# Substitutions in a minibinder against a lipoate protein ligase domain

The surface this binder covers is a stretch of β-strands, the loops beside them and the edge of a helix, with a mix of aromatic side chains, glycines and charged groups. It belongs to a lipoate protein ligase C-terminal domain-containing protein from Lactobacillales.

Target sequence: QRQMCIRDRYTIERNVRYPAGKISTFANVENSIIKNLKIYGDFFGIKDVQDIENLLIGCKYEYRDVFERLKTIDTTQYFSRMTVEEVAKAIVS

The 88-residue starting binder: NPSPPEIIKYLKKEFIESLKELAKPMYEQLKLYIKYLKKNGKYNKKNYLKIKKKIKKNFKKHVKRLKEFFKLKKKFKLKKLKKKAHHN

Predicted complex (target, then binder):
């Protein structure tokens, strides 16, 4: 993953392929905090990933912080056949 | 270097493939919810149609997001091509 940090504000794109689907994310990060998140891909879930995008606004852009916040919900309803670890890694790290 | 029409053609093909990949887990999710309903003694026509409607609505949302993604990819790729042409 590559990023350019200018005044502690940057946009990070991640693309990860799992057997259950491809996840592409765009995170706007300011002072290590996720200010905006967009999640795209060919994964499927019964619930809208917008809930995940909103859940993570205000979260520190660190694997542990994202993982812990994701664990407060059932992520399999958003990402069929993916673990919470896989989802967290698709967003950060 | 591909031309703008070639880029658009490629992206349309990739989008269609992504739609096919999206449909697979949709069917799997429906099967899982039916299994859940049967296990909990809640399998009937009303609950089946309710789940089917919910999954179909969510599939439409996923398709909308895929369209947005490919729109962004198209914009990015065409912008890159203009940048190359300017330097040549």
């Amino acid at each position: 993953q590559r990023q350019m940090c200018i005044r502690d504000r940057y946009t990070i794109e991640r693309n990860v392929r799992y057997p259950a689907g491809k996840i592409s994310t765009f995170a706007n990060v300011e002072n290590s905090i996720i200010k905006n998140l967009k999640i795209y891909g060919d994964f499927f879930g019964i619930k809208d990933v917008q809930d995940i995008e909103n859940l993570l606004i205000g979260c520190k852009y660190e694997y542990r912080d994202v993982f812990e916040r994701l664990k407060t919900i059932d992520t399999t309803q958003y990402f069929s056949r993916m673990t919470v670890e896989e989802v967290a890694k698709a967003i950060v790290s | 270097n591909p031309s703008p029409p070639e880029i658009i053609k490629y992206l349309k093909k990739e989008f269609i493939e992504s739609l096919k990949e999206l449909a697979k887990p949709m069917y799997e999710q429906l099967k899982l919810y039916i299994k859940y309903l049967k296990k909990n003694g809640k399998y009937n026509k009303k609950n089946y149609l309710k789940i089917k409607k919910k999954i179909k609505k969510n599939f439409k949302k996923h398709v909308k997001r895929l369209k947005e993604f490919f729109k962004l990819k198209k914009k990015f790729k065409l912008k890159k091509l203009k940048k190359k042409a300017h330097h040549n």

All structures here are computed, and every verdict on binding comes from a prediction rather than a measurement. Each candidate carries substitutions in the running best and is compared with it. The first running best is the starting design, which the model cannot place on the target with confidence.

## E21A, E28N and F69Y

What happens when the binder's first helix loses two acids and its second gains a hydroxyl? None of the original residues has dependable contacts.

Result: Predicted binding is essentially unchanged, and the starting design stays. The placement remains too uncertain to interpret.

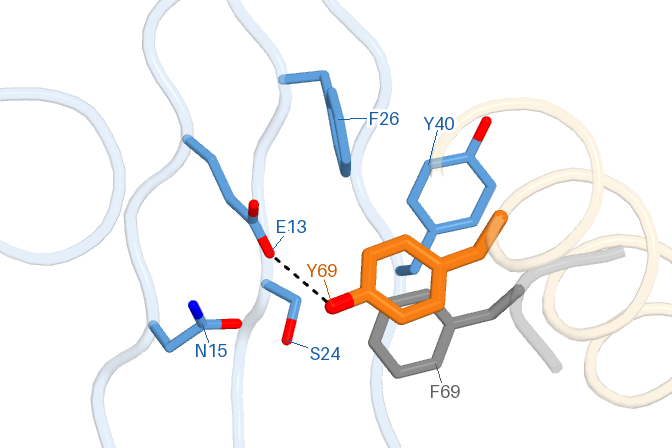
F69Y near target S24, F26 and Y40, with the old side chain gray, the new one orange and target residues blue, as in every close-up. In every panel, a dashed line is a polar contact in that particular model; a bond that most other predictions lack is treated as absent in the text.

## R65D

What does reversing a charge on the second helix do? R65 has no established partner so far.

Result: The candidate is a poorer predicted binder. Its position is also uncertain, so no particular contact can be blamed.

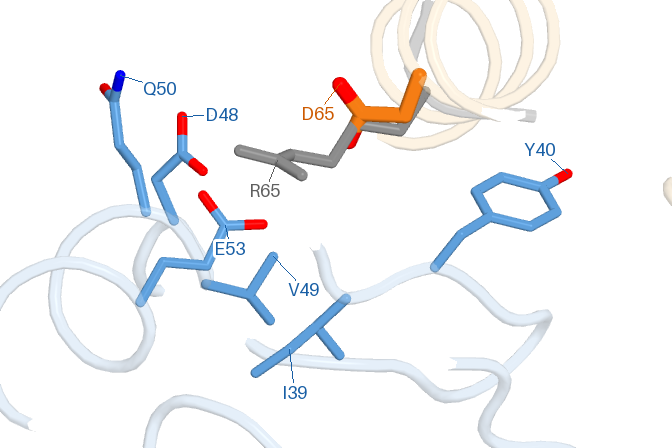
R65D with target I39, Y40, D48 and E53.

## H62E

How does an acid fare one turn earlier? The contacts of H62 are likewise unresolved.

Result: The calculation disfavors it. No reliable arrangement emerges to show why.

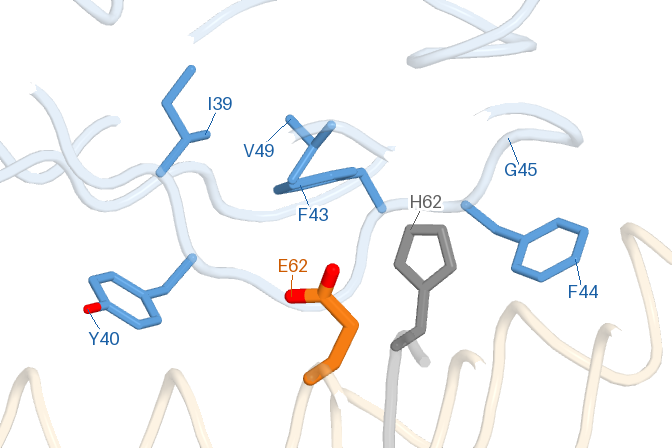
H62E with target F43, F44 and G45.

## L22V, M26D and K54H

What comes of a smaller hydrophobe and an acid on the first helix, plus histidine on the second? The original residues have no trustworthy contacts.

Result: Predicted binding is reduced. The complex is still ill-defined, and the three effects cannot be separated.

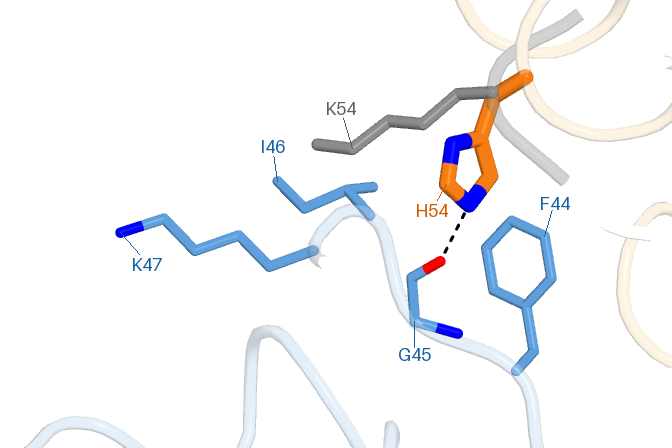
K54H near target F44 to K47, with the old binder laid onto the new pose.

## N58R

How does a long, positive side chain compare with a short amide? N58, on the second helix, has no known partner.

Result: Predicted binding is improved, and this becomes the running best. The binder now has a well-defined position. R58 lies against target F44, I46 and K47 and hydrogen-bonds to the backbone of G45 and K47. Arginine's reach and hydrogen-bond donors probably let it anchor this loop.

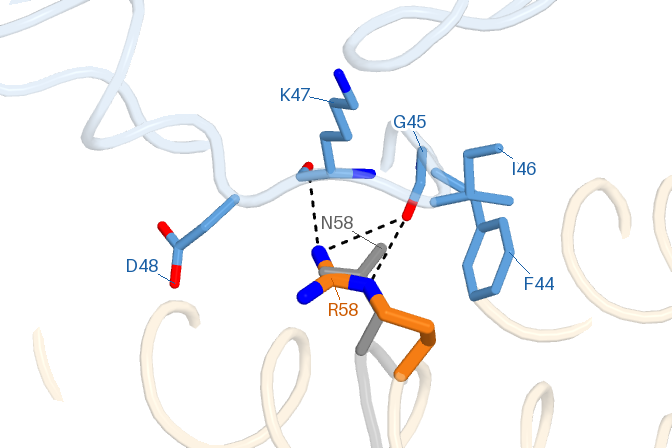
N58R with the target loop from F44 to D48.

## F59Y, E68D and L72I

How do three conservative substitutions on the second helix fare? F59 grazes target F44. Both E68 and L72 rest on target Y40, and E68 also hydrogen-bonds to it.

Result: The set is expected to hurt. Y59 still grazes F44, D68 loses the hydrogen bond and hardly reaches Y40, and I72 meets target F26 and Y40. Binder I55 also loses contact with F44. The shorter acid may contribute, but it is not tested alone.

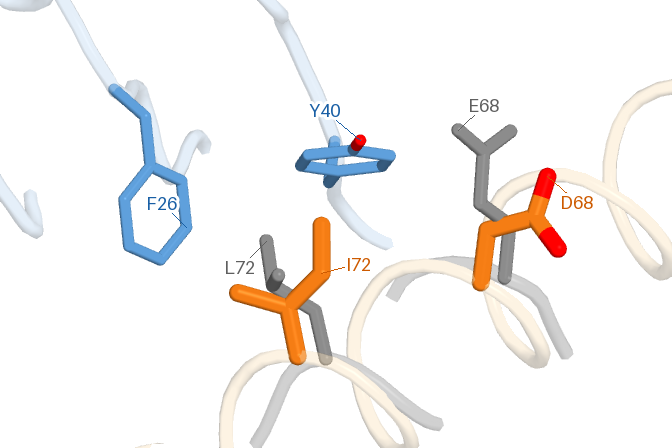
L72I and E68D with target F26 and Y40.

## R65Q

What if position 65 stays polar but loses its charge? R65 now forms a salt bridge with target E53, hydrogen-bonds to the I39 backbone and leans on V49.

Result: This candidate is predicted to bind much worse, and its placement becomes unreliable. Glutamine is shorter and cannot form the salt bridge, a likely cause.

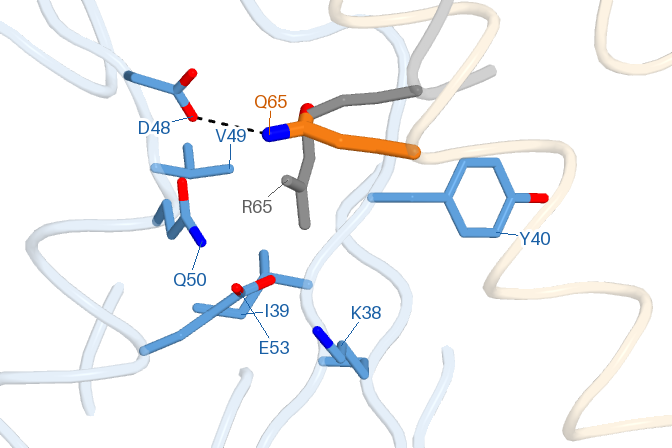
R65Q with target I39, V49 and E53.

## L72T

How does a small, polar residue do at position 72? Leucine there sits against target Y40.

Result: Predicted binding is reduced. T72 touches target F26 instead of Y40, suggesting that threonine is too short to cover the tyrosine ring.

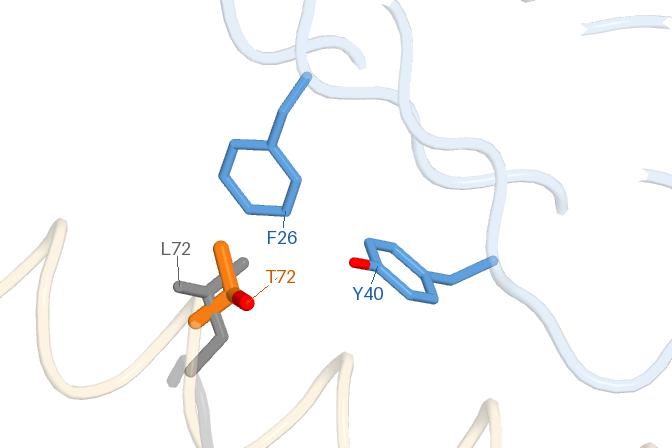
L72T with target F26 and Y40.

## L72Y

What about an aromatic ring in place of the same leucine, facing target Y40?

Result: The calculation strongly disfavors it and no longer settles on a position for the binder. Tyrosine may be too bulky. Together with the threonine result, this suggests a spot sized for leucine.

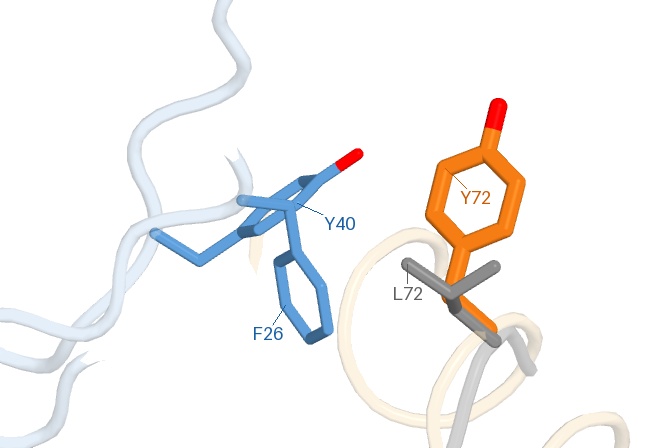
L72Y near target F26 and Y40, with the variant laid onto the earlier design's pose.

## L66G

What does removing the side chain of L66 do? It only brushes target G41.

Result: Predicted binding is sharply reduced, with no dependable placement. So light a contact does not explain the loss. Glycine may destabilize the helix or remove packing within the binder.

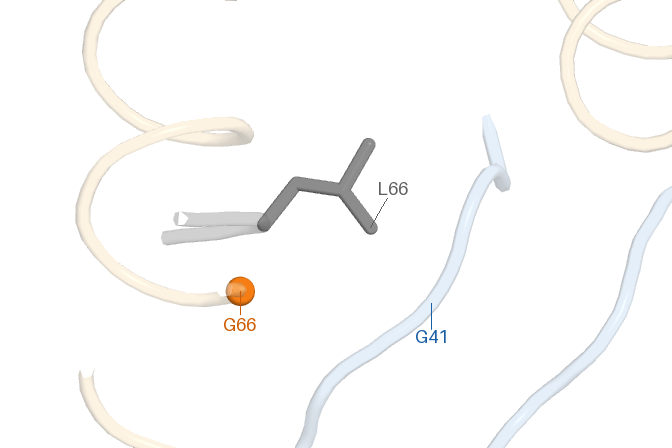
L66G beside target G41.

## R65A

How does helix-friendly alanine compare with R65, which engages target I39, V49 and E53?

Result: It makes a far poorer predicted binder, with an unresolved position. As with glutamine, the likely problem is the loss of arginine's reach and charge.

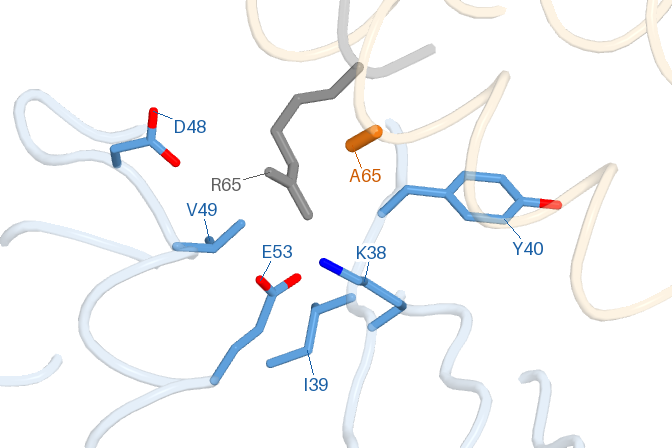
R65A with target I39, V49 and E53.

## M26S

What happens when a long hydrophobe on the first helix becomes small and polar? M26 rests against target F44.

Result: The substitution is expected to help and joins N58R in the running best. S26 still touches F44, and binder R58 gains a hydrogen bond to the target's I46 backbone. Less bulk may let the loop settle closer, although the earlier candidate containing M26D cautions against assuming that any smaller residue will do.

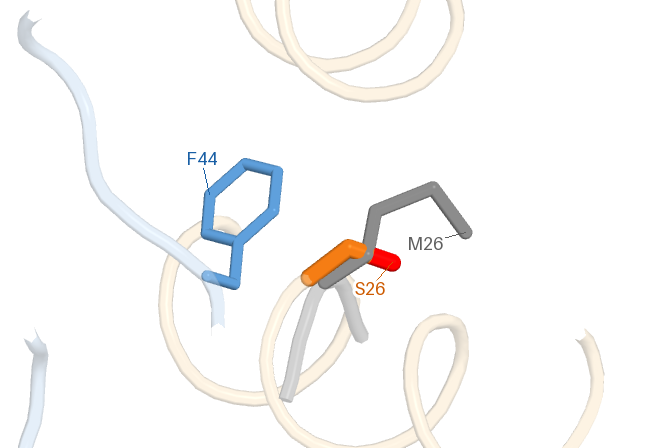
M26S beside target F44.

## R58I

How does a branched hydrophobe do at position 58? R58 lies along target F44, I46 and K47 and hydrogen-bonds to the backbone from G45 to K47.

Result: Predicted binding is greatly reduced, and the placement turns uncertain. Isoleucine cannot donate side-chain hydrogen bonds, and the original asparagine is short, so the loop seems to need both length and donors.

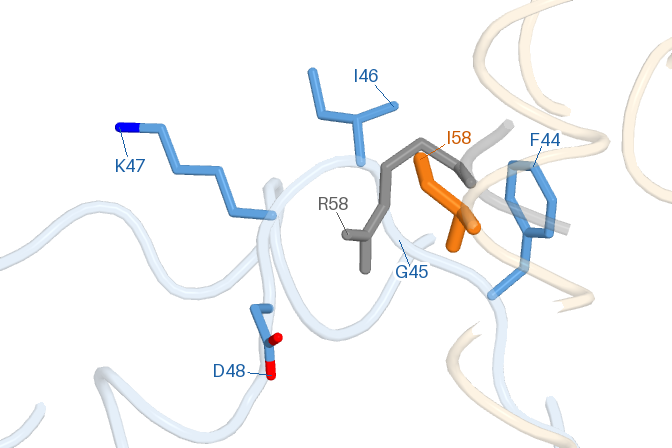
R58I with the target loop from F44 to D48.

## F69H

What does a smaller, more polar ring do here? F69 contacts target S24, F26 and Y40.

Result: Predicted binding is about the same, so F69 stays. H69 keeps F26 and Y40 but loses S24. Binder R65 gains a salt bridge with target D48, binder R58 loses its hydrogen bond to target I46, and binder K73 is no longer close to the like-charged target K22. These shifts may cancel out.

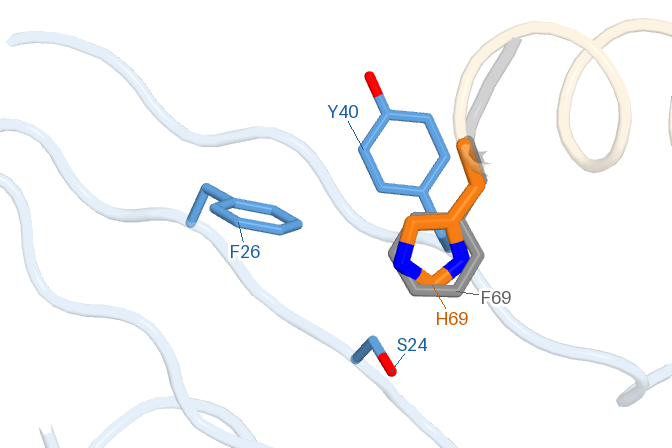
F69H with target S24, F26 and Y40.

## P25E, R58Y and R65V

What follows from exchanging a proline and two arginines together? P25 touches target F44, R58 holds the same loop, and R65 reaches target I39, V49 and E53.

Result: The combination is predicted to bind far worse, with no credible placement. Losing both arginines is a plausible cause, given their single substitutions, but P25E cannot be judged separately.

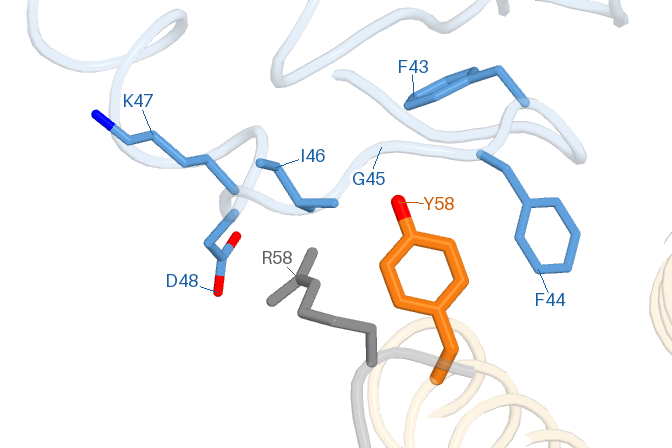
R58Y with the target loop from F43 to D48.

## F59Q

How does a polar amide compare with the ring of F59, which only just reaches target F44?

Result: The substitution is expected to hurt badly, and the binder's position becomes doubtful. The faint contact hardly accounts for this. The ring may support packing between the binder's helices, which would fit the milder loss in the candidate containing F59Y.

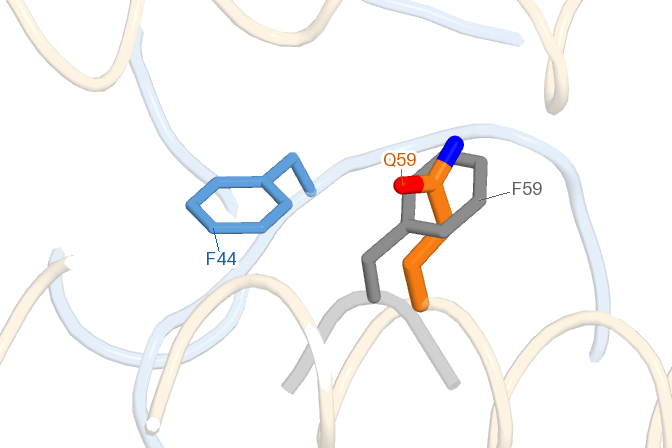
F59Q beside target F44.

## P25N, Q29L and H62K

What happens when both helices change around the target loop? P25 touches target F44, and Q29 touches F44 and I46. H62 rests on F43 and F44 and hydrogen-bonds to the backbone of F43 and G45.

Result: Predicted binding is greatly improved, making this the running best. N25 hydrogen-bonds to target R81 and the backbone of A20 and D42. L29 covers target F44, G45 and I46, while K62 touches F44 and hydrogen-bonds to the backbone of G41 and F43.

Binder E28 and L32 now meet target R81, and binder K54 meets target I46. Binder L22 leaves target F44, and R58 gives up its hydrogen bonds to target I46 and K47. New polar contacts and better hydrophobic cover may both contribute, but no single substitution can take the credit.

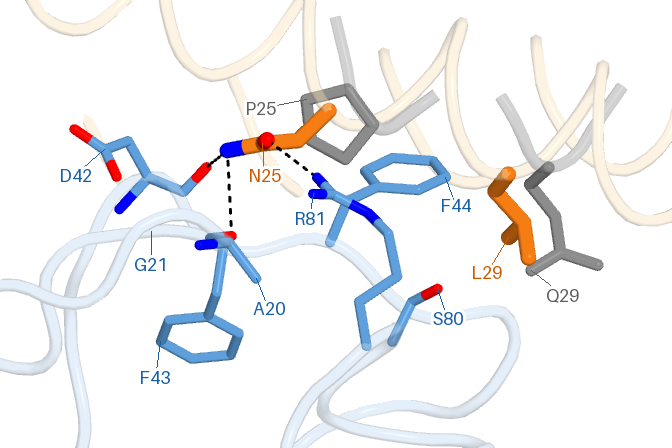
P25N and Q29L with target A20, D42, F44 and R81.

## What this target wants from a binder

The best design overall carries P25N, M26S, Q29L, N58R and H62K. It has a confidently modelled interface and is predicted to bind far better than the start.

Final sequence: NPSPPEIIKYLKKEFIESLKELAKNSYELLKLYIKYLKKNGKYNKKNYLKIKKKIKKRFKKKVKRLKEFFKLKKKFKLKKLKKKAHHN

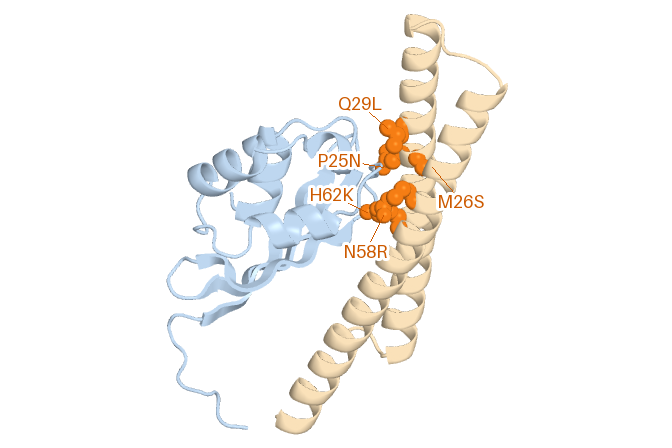
The final complex, with the target pale blue, the binder pale orange and side chains that differ from the start as orange spheres.

The predictions favor surrounding target F44 with binder S26, L29, I55 and F59, while long, positive side chains reach the nearby backbone. Arginine at 58 has the strongest support. In the final model it hydrogen-bonds to target G45 and forms a salt bridge with D48. A second arginine, at 65, pairs with target E53 and the I39 backbone.

Serine is favored over methionine at binder position 26. Asparagine at 25, leucine at 29 and lysine at 62 are favored as a set, combining backbone hydrogen bonds with hydrophobic cover. Around target Y40, the calculation prefers leucine at 72, accepts phenylalanine or histidine at 69, and models a hydrogen bond from E68.

The predictions argue against replacing either arginine, placing an acid at 62, or making position 72 much smaller or larger. They also disfavor glutamine at 59 and glycine at 66, where side chains that scarcely meet the target may be holding the binder in shape.